Nanobody replacements against a YhcG N-terminal domain-containing protein

Target, from unclassified Deltaproteobacteria (possibly a single domain of the protein): MSDLATSPDYRAFLAELKARVRHAQLRAALSVNQEMILLYWSIGQDIRAQQAALGWGSKVIPLLAQYLRVAFPDMRGFSERNLRFMRQFAEVWPDPAIVKQLVSQLRLWG

Starting nanobody binder, numbered sequentially along the chain: QVQLVESGGGLVQAGASLRLSCAASGSISDYILQIMGWYRQAPGKQRELVAAISSGGGSTNYADSVKGRFTISRDRAKNMVYLQMNSLKPEDTAVYYCNFAGFRRGLPYTSWGQGTQVTVSS

Modelled complex:
């Protein structure tokens, strides 16, 4: 129906649908950010725990970066520098309740 | 990108006070879950956390060795972070580094200042 595209009712329907799709995209992006931040924190905690318990020393982070980038080539967060940040992140906030609180304060728009 | 400039270091006697300042500039607002903090490194030692503060200022963490003596604070309008160091001891002697950390699009970011020397004589 070529005349449907000019209908005011159809245009309003389309505008609402587009808005709904955009909103869902923003919420999905926020949710991914929150999950990735919690993942990074948990990796940092594991690095700290393994270095303390097993004495793996300075080589654990370079090797982990190498293997994680091979295993997850589509992810960009597993550089040696970022793994050192993840360890630092867990050192700064060792209590998971604080991290969960900080992450939960992230909003729909941010 | 965030740039950090420390100031306020110097040579003082034990028991004295110093206030370190860190000016942050650049695209600070692009990052969420910001952490700012102070680390220190004495000769021959690993860099260690001294104090950290969340972006809203509601959460802080201090190294046990500085609790009750040092206070971290943040002025968000000026993009400043401060470390008030009271009752300084010779073991506080170190290079003090400002640190910014945050996340953008799910990826971590961190930036360090060049450091400021604090020396406490007995």
């Amino acid at each position: 129906m070529s005349d449907l595209a000019t209908s005011p009712d159809y245009r309003a329907f389309l505008a609402e649908l587009k808005a709904r799709v955009r909103h869902a995209q923003l919420r999905a992006a926020l949710s991914v950010n929150q999950e990735m931040i919690l993942l990074y924190w948990s990796i940092g905690q594991d690095i700290r725990a393994q270095q303390a318990a097993l004495g793996w020393g300075s080589k654990v982070i370079p090797l982990l970066a190498q293997y994680l980038r091979v295993a997850f080539p589509d992810m960009r967060g597993f550089s040696e520098r970022n793994l050192r940040f993840m360890r630092q992140f867990a050192e700064v906030w060792p209590d998971p309740a604080i991290v969960k609180q900080l992450v939960s304060q992230l909003r729909l728009w941010g | 990108q965030v740039q950090l400039v420390e100031s306020g270091g110097g040579l003082v006697q034990a028991g004295a006070s110093l206030r370190l300042s860190c000016a942050a500039s650049g695209s600070i607002s692009d990052y969420i879950l910001q952490i700012m903090g102070w680390y220190r490194q004495a000769p021959g030692k690993q860099r260690e956390l001294v104090a950290a503060i969340s972006s809203g200022g509601g959460s802080t963490n201090y190294a046990d060795s500085v609790k009750g003596r040092f206070t971290i604070s943040r002025d968000r309008a000026k993009n400043m972070v401060y470390l008030q160091m009271n009752s300084l001891k010779p073991e506080d002697t170190a290079v003090y580094y400002c640190n910014f950390a945050g996340f953008r699009r799910g990826l971590p970011y961190t930036s360090w200042g060049q450091g400021t020397q604090v020396t406490v004589s007995s």

Nothing was measured experimentally: all structures and effects on binding are computational predictions.

Step 1. The calculation favored p.Ile35Leu + p.Ser54Ala over the starting design. In CDR1, Ile35 had touched target Phe89, Val92 and Trp93, and leucine kept only the two aromatic partners. In CDR2, Ala54 retained the serine's contact with target Trp93 and added Leu102. Losing a hydroxyl may have suited this nonpolar patch, though the two replacements could not be credited separately. Binder Ile32 also gained target Ile37, and binder Ala52 shifted from target Val92 to Trp93. This variant became the template.

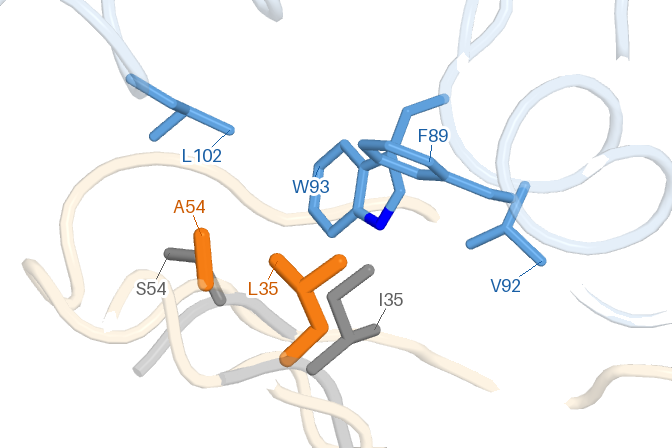
Replacements p.Ile35Leu + p.Ser54Ala beside target Phe89, Val92, Trp93 and Leu102, with old side chains in gray, new ones in orange and target residues in blue. Here and below, any dashes link polar atoms that lie close in one sampled model; the description keeps to bonds found in a majority of the models.

Step 2. The pair p.Ala54Ser + p.Leu107Arg was strongly disfavored, and no reliable complex was predicted. In the template, binder Ala54 lay against target Trp93 and Leu102, and CDR3 Leu107 against target Arg76. Serine had been compatible with a docked model in the starting design, so suspicion fell more on the new arginine, which could have repelled target Arg76. The template was kept.

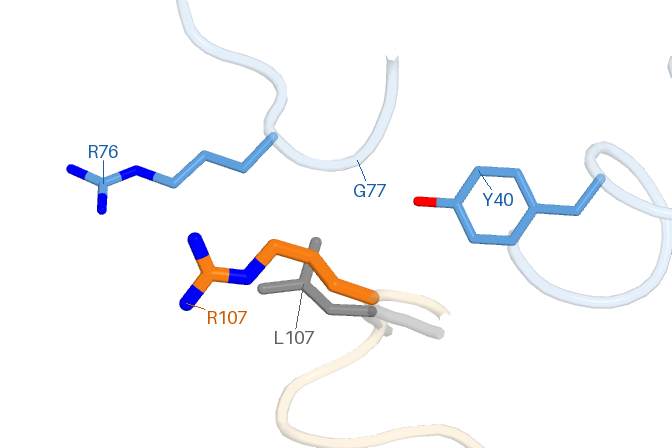
Replacement p.Leu107Arg with target Tyr40, Arg76 and Gly77.

Step 3. With p.Asn61Leu + p.Pro108Ala, the design was heavily disfavored and its placement became uncertain. CDR2 Asn61 had made a hydrogen bond to the backbone of target Val92, which a leucine side chain cannot do. CDR3 Pro108 had rested against target Tyr40, Asn82 and Phe85, and alanine offered less surface and less loop rigidity. Either loss could have mattered.

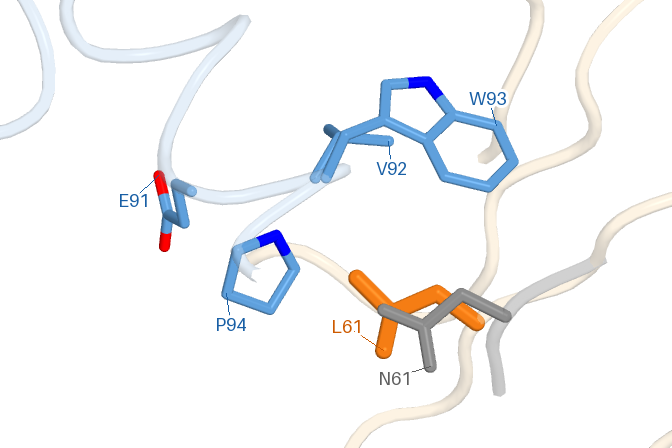
Replacement p.Asn61Leu with target Glu91, Val92, Trp93 and Pro94.

Step 4. The calculation strongly disfavored p.Asn61Val + p.Gly106Ala, giving no dependable arrangement of the chains. Valine again removed the binder group that had bonded to the target Val92 backbone. CDR3 Gly106 had used its own backbone to hydrogen-bond with target Asn33 and Tyr40, and even a methyl group might have hindered that close approach.

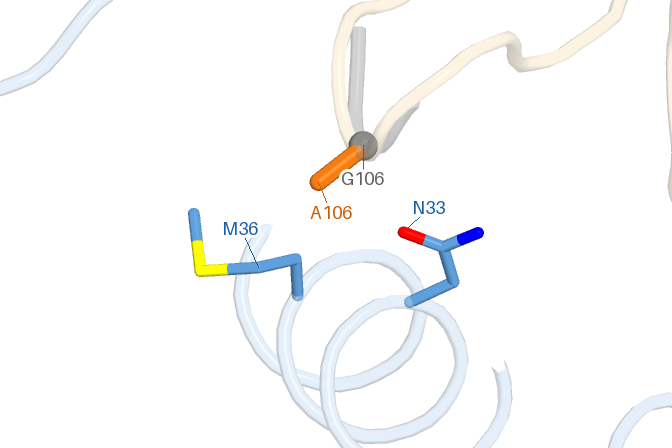
Replacement p.Gly106Ala with target Asn33 and Met36.

Step 5. Replacements p.Leu33Gly + p.Gly106Phe were also sharply disfavored, with no trustworthy docking. Glycine removed the CDR1 side chain that had covered target Ile37 and Leu102. Phenylalanine put a large ring where the binder backbone had met target Asn33 and Tyr40. Lost packing at one site and crowding at the other were both plausible causes.

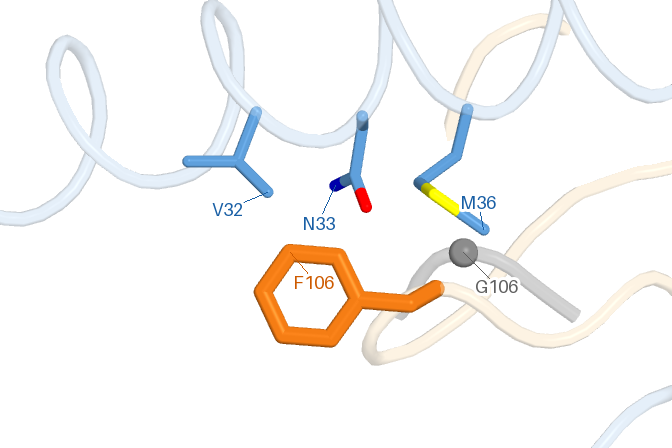
Replacement p.Gly106Phe with target Val32, Asn33 and Met36.

Step 6. The combination p.Leu35Arg + p.Ser59Thr was strongly disfavored by the calculation. Binder Arg35 formed a hydrogen bond to target Gln88 and touched Val92 and Trp93, but gave up the leucine's contact with Phe89. CDR2 Thr59 stayed on target Trp93 and added Leu102, while binder Ile32 lost target Ile37. The cost of placing a charge among nonpolar residues may have outweighed the new hydrogen bond and the packing gained elsewhere.

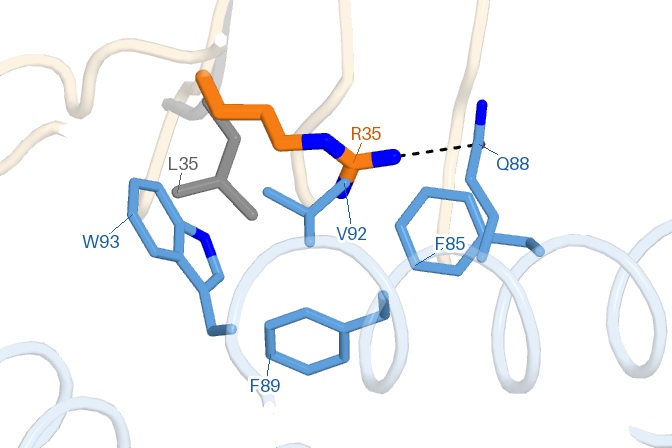
Replacement p.Leu35Arg with target Phe85, Gln88, Phe89, Val92 and Trp93.

Step 7. The calculation disfavored p.Tyr31Glu + p.Ala101Val. CDR1 Tyr31 had lacked a consistent partner, whereas glutamate touched target Leu106, a poor chemical match for a carboxylate. CDR3 Val101 reached only target Phe85, as alanine had. Nearby, binder Ile32 lost target Asn33 and Ile37, and binder Phe103 lost target Tyr40, suggesting that the loops sat less snugly. The template stayed unchanged.

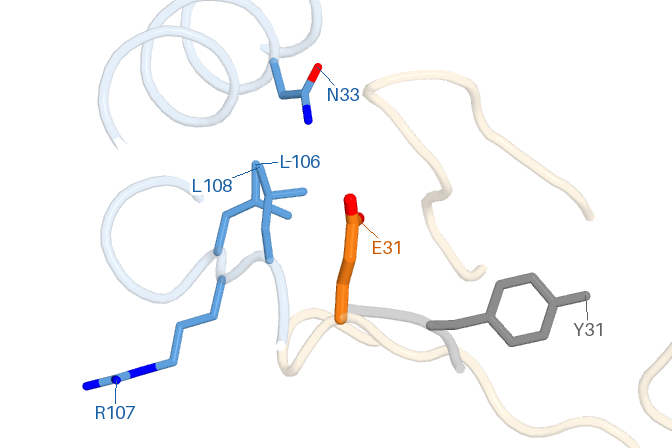
Replacement p.Tyr31Glu with target Asn33, Leu106, Arg107 and Leu108, the old binder superimposed on the new pose.

Step 8. For p.Ala52Val + p.Phe103Tyr, the result was strongly disfavored, and the binder could not be placed with confidence. CDR2 Ala52 had lain against target Trp93, where a branched side chain may have lacked room. CDR3 Phe103 had been surrounded by target Ile37, Tyr40, Phe85 and Phe89, a largely nonpolar site where an added hydroxyl might have been crowded or left without a partner.

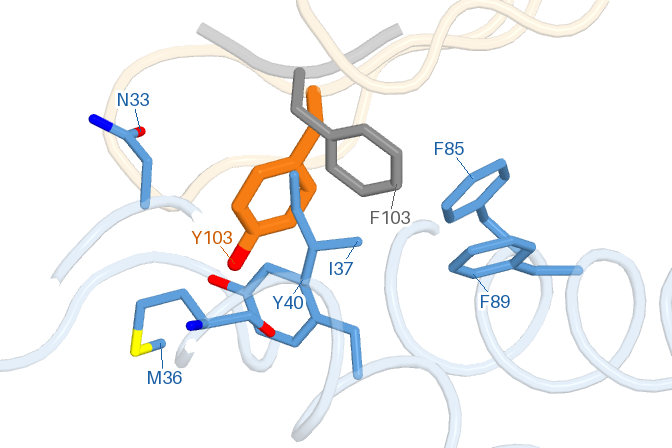
Replacement p.Phe103Tyr with target Asn33, Met36, Ile37, Tyr40, Phe85 and Phe89, the variant superimposed on the template's pose.

Step 9. The pair p.Leu33Phe + p.Ala101Glu was heavily disfavored and yielded no credible complex. Phenylalanine kept the nonpolar character of binder Leu33 but brought a wider, stiffer shape to target Ile37 and Leu102. Glutamate introduced a negative charge where alanine had touched the ring of target Phe85. Burying that charge could have been costly, although its effect was not isolated.

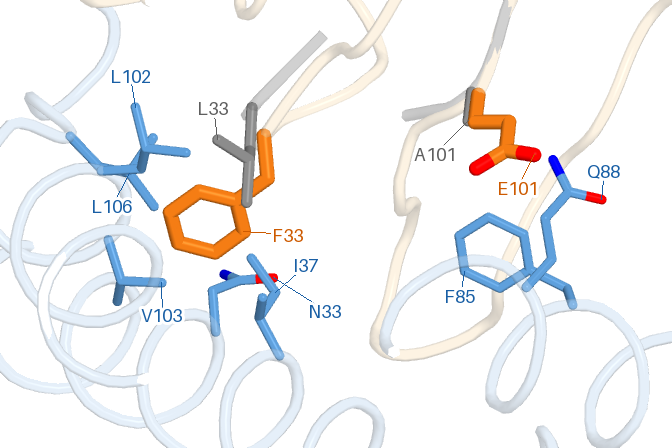
Replacements p.Leu33Phe + p.Ala101Glu with target Asn33, Ile37, Phe85, Gln88, Leu102 and Leu106, the variant superimposed on the template's pose.

Step 10. The calculation strongly disfavored p.Ala54Leu + p.Leu107Phe, leaving the binding geometry unresolved. Both replacements enlarged nonpolar side chains, one facing target Trp93 and Leu102 and the other facing target Arg76. An aromatic ring can pair well with arginine, but no such benefit was evident. One or both sites may have had little spare room.

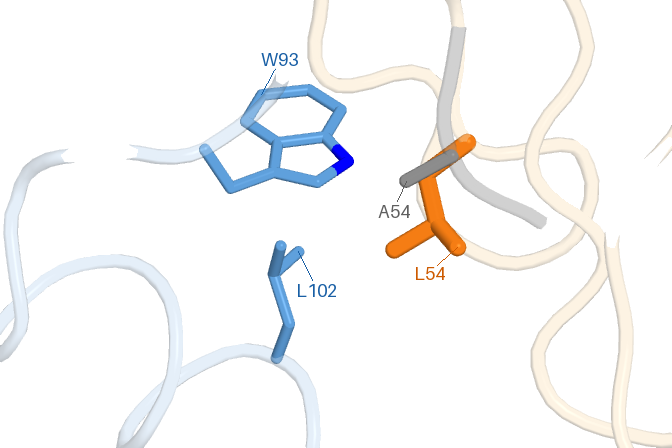
Replacement p.Ala54Leu with target Trp93 and Leu102.

Step 11. Replacements p.Leu35Ile + p.Ala54Ile were strongly disfavored. Binder Ile35 held target Phe89 but lost Trp93, while binder Ile54 touched the same target residues as alanine, Trp93 and Leu102. Binder Ala52 also lost target Trp93, and binder Ile32 lost target Ile37. Since Ile35 had reached the tryptophan in the starting design, the bulkier residue at position 54 may have pushed its neighbors away.

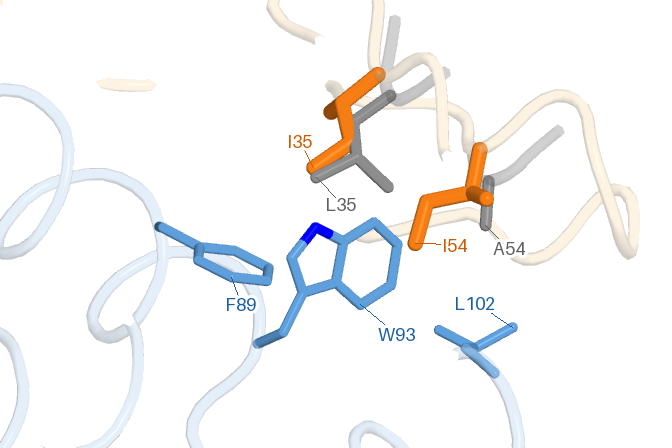
Replacements p.Leu35Ile + p.Ala54Ile with target Phe89, Trp93 and Leu102.

Step 12. The calculation neither favored nor disfavored p.Ile32Thr + p.Ile53Val. CDR1 Ile32 had contacted target Asn33, Ile37 and Leu106, whereas threonine only grazed the last two. CDR2 position 53 merely brushed target Trp93 with either side chain, and binder Thr110 gained target Phe85. The packing at position 32 thus seemed dispensable in this combination, and the template was retained.

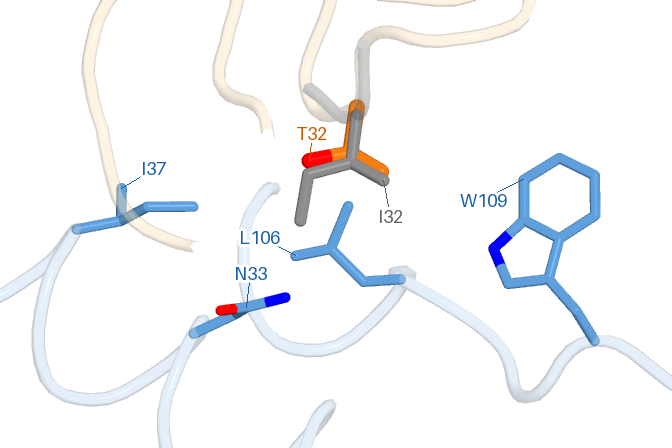
Replacement p.Ile32Thr with target Asn33, Ile37, Leu106 and Trp109.

Step 13. With p.Ser59Ala + p.Thr110Ser, the calculation was essentially indifferent. Binder Ala59 lay on target Trp93 just as serine had, suggesting that the hydroxyl was not needed. CDR3 Thr110 had only skimmed target Arg81 and Phe85, and serine settled against Phe85. Both positions appeared to accept these small changes, but neither replacement was carried forward.

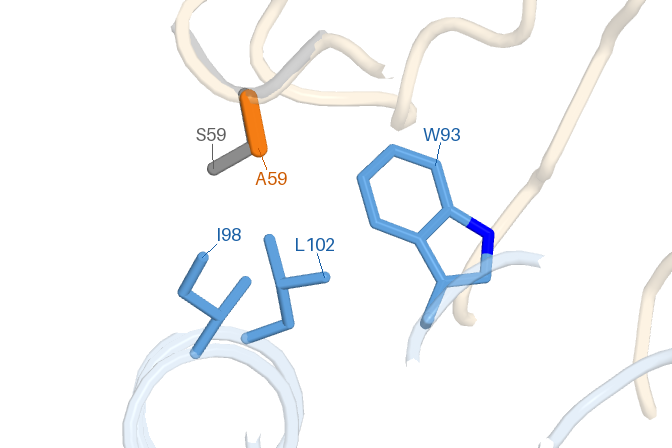
Replacement p.Ser59Ala with target Trp93, Ile98 and Leu102.

Step 14. The combination p.Ser29Leu + p.Ala101Arg was sharply disfavored, and no convincing pose emerged. CDR1 Ser29 had made no lasting contact with the target, so binder position 101 was the likelier cause. Arginine there, like glutamate in step 9, brought a charge to the site against target Phe85, suggesting that neither sign of charge suited it.

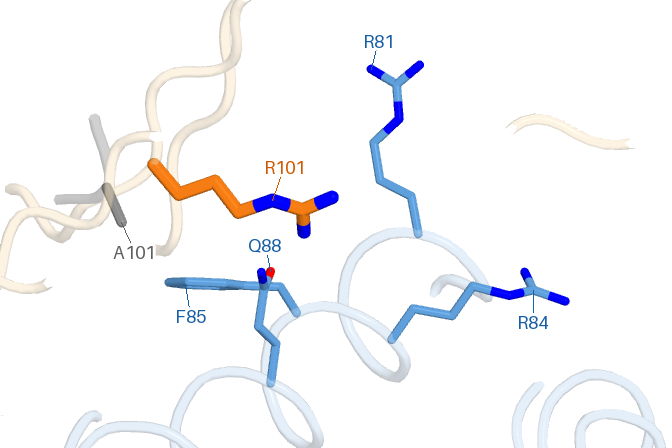
Replacement p.Ala101Arg with target Arg81, Arg84, Phe85 and Gln88.

Step 15. The calculation strongly disfavored p.Ala54Tyr + p.Arg104His. Despite its size, binder Tyr54 found no partners beyond target Trp93 and Leu102. CDR3 Arg104 had made glancing contact with target Asn33, and histidine made none consistently. As in step 11, binder Ala52 lost target Trp93 and binder Ile32 lost target Ile37. The repeated pattern supported the inference that bulk at position 54 disturbed neighboring packing.

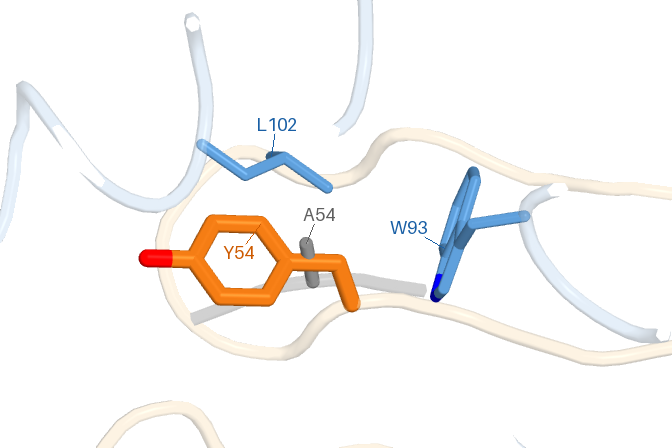
Replacement p.Ala54Tyr with target Trp93 and Leu102.

Step 16. The pair p.Ala101Met + p.Phe103Ile was favored by the calculation. Binder Met101 extended alanine's contact with target Phe85 to Gln88 and Phe89. The smaller Ile103 released target Phe89 but kept Ile37, Tyr40 and Phe85. Binder Leu33 traded target Leu102 for Phe89, and binder Ile32 traded target Ile37 for Arg107. Flexible, uncharged methionine may have filled space that valine could not reach and charged residues did not suit, perhaps helped by removal of the neighboring ring. The pair was adopted together as the new template.

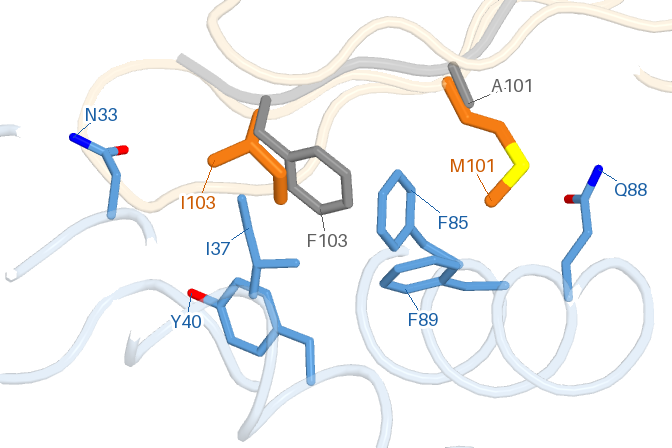
Replacements p.Ala101Met + p.Phe103Ile with target Asn33, Ile37, Tyr40, Phe85, Gln88 and Phe89.

Step 17. Against this template, p.Pro108Leu + p.Tyr109Arg was disfavored. Binder Leu108 kept target Tyr40 and Phe85, lost Asn82, and gained Met86 and Phe89. Binder Arg109 hydrogen-bonded to target Asn82, where tyrosine had only brushed Phe85. These CDR3 gains came with losses in CDR1: Ile32 left target Arg107 and Leu108, and Leu33 left target Leu106. Proline may have held the loop in a shape that let both regions fit at once.

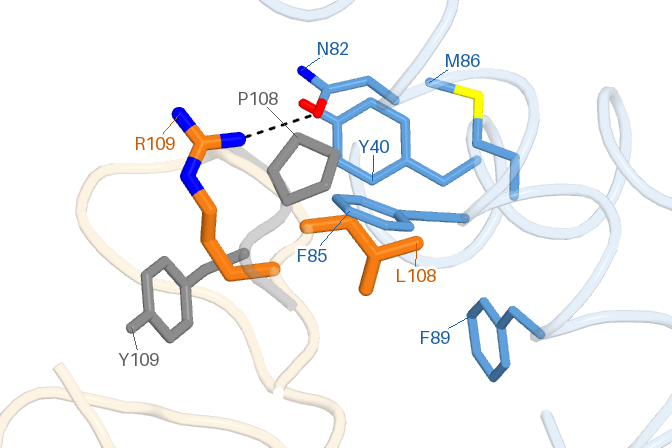
Replacements p.Pro108Leu + p.Tyr109Arg with target Tyr40, Asn82, Phe85, Met86 and Phe89.

Step 18. Replacements p.Ile32Leu + p.Ile103Val were neither favored nor disfavored. Binder Leu32 kept target Asn33 and Leu106 but lost Arg107 and Leu108. Binder Val103 kept only target Ile37, giving up Tyr40 and Phe85, and binder Leu33 lost target Leu106. The contacts did not explain why these losses cost so little. The template was retained.

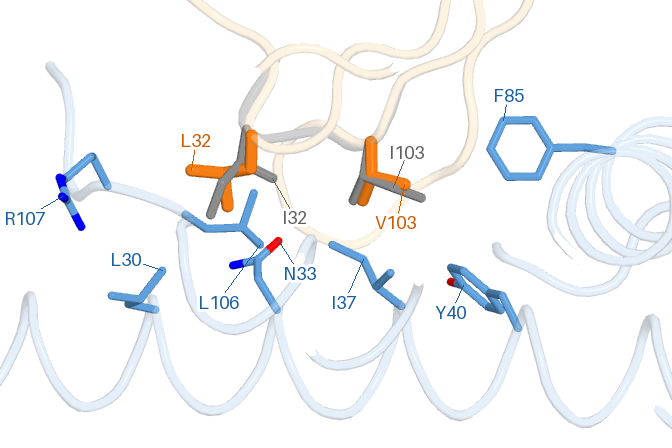
Replacements p.Ile32Leu + p.Ile103Val with target Leu30, Asn33, Ile37, Tyr40, Phe85, Leu106 and Arg107.

The best design overall was that of step 16, carrying p.Ile35Leu + p.Ser54Ala + p.Ala101Met + p.Phe103Ile. The calculation strongly favored it over the start, and its interface was predicted with moderate confidence.

Final nanobody: QVQLVESGGGLVQAGASLRLSCAASGSISDYILQLMGWYRQAPGKQRELVAAIASGGGSTNYADSVKGRFTISRDRAKNMVYLQMNSLKPEDTAVYYCNFMGIRRGLPYTSWGQGTQVTVSS

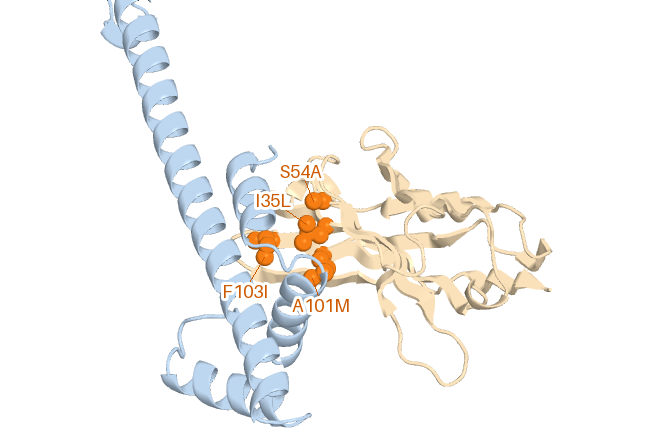
The whole final complex, with the target in pale blue, the binder in pale orange and side chains that differ from the start as orange spheres.

For this target, the predictions favored well-fitted nonpolar side chains at two adjoining patches. Target Ile37, Tyr40, Phe85 and Phe89 were covered by aliphatic binder residues Leu33, Leu35, Ile103 and Pro108, together with flexible Met101. Target Trp93 and Leu102 favored a low-profile CDR2 surface, with alanine at binder positions 52 and 54 and serine or alanine at 59.

The favored designs also kept binder Asn61 bonded to the target Val92 backbone, the binder Gly106 backbone bonded to target Asn33 and Tyr40, and binder Leu107 against target Arg76. Framework Tyr39 and CDR3 Asn99 hydrogen-bonded to target Gln88, and framework Leu49 touched target Val92, though these three were never varied. Binder positions 32, 53 and 110 tolerated the modest changes tried, as did 103 when shortened from isoleucine to valine.

With the caveat that every replacement was tested in a pair, the predictions argued against charge at binder positions 35, 101 and 107, bulk at 52 and 54, tyrosine at 103, and giving up Leu33, Asn61, Gly106 or Pro108. They favored filling the nonpolar surface without displacing neighbors over simply adding size or hydrogen bonds.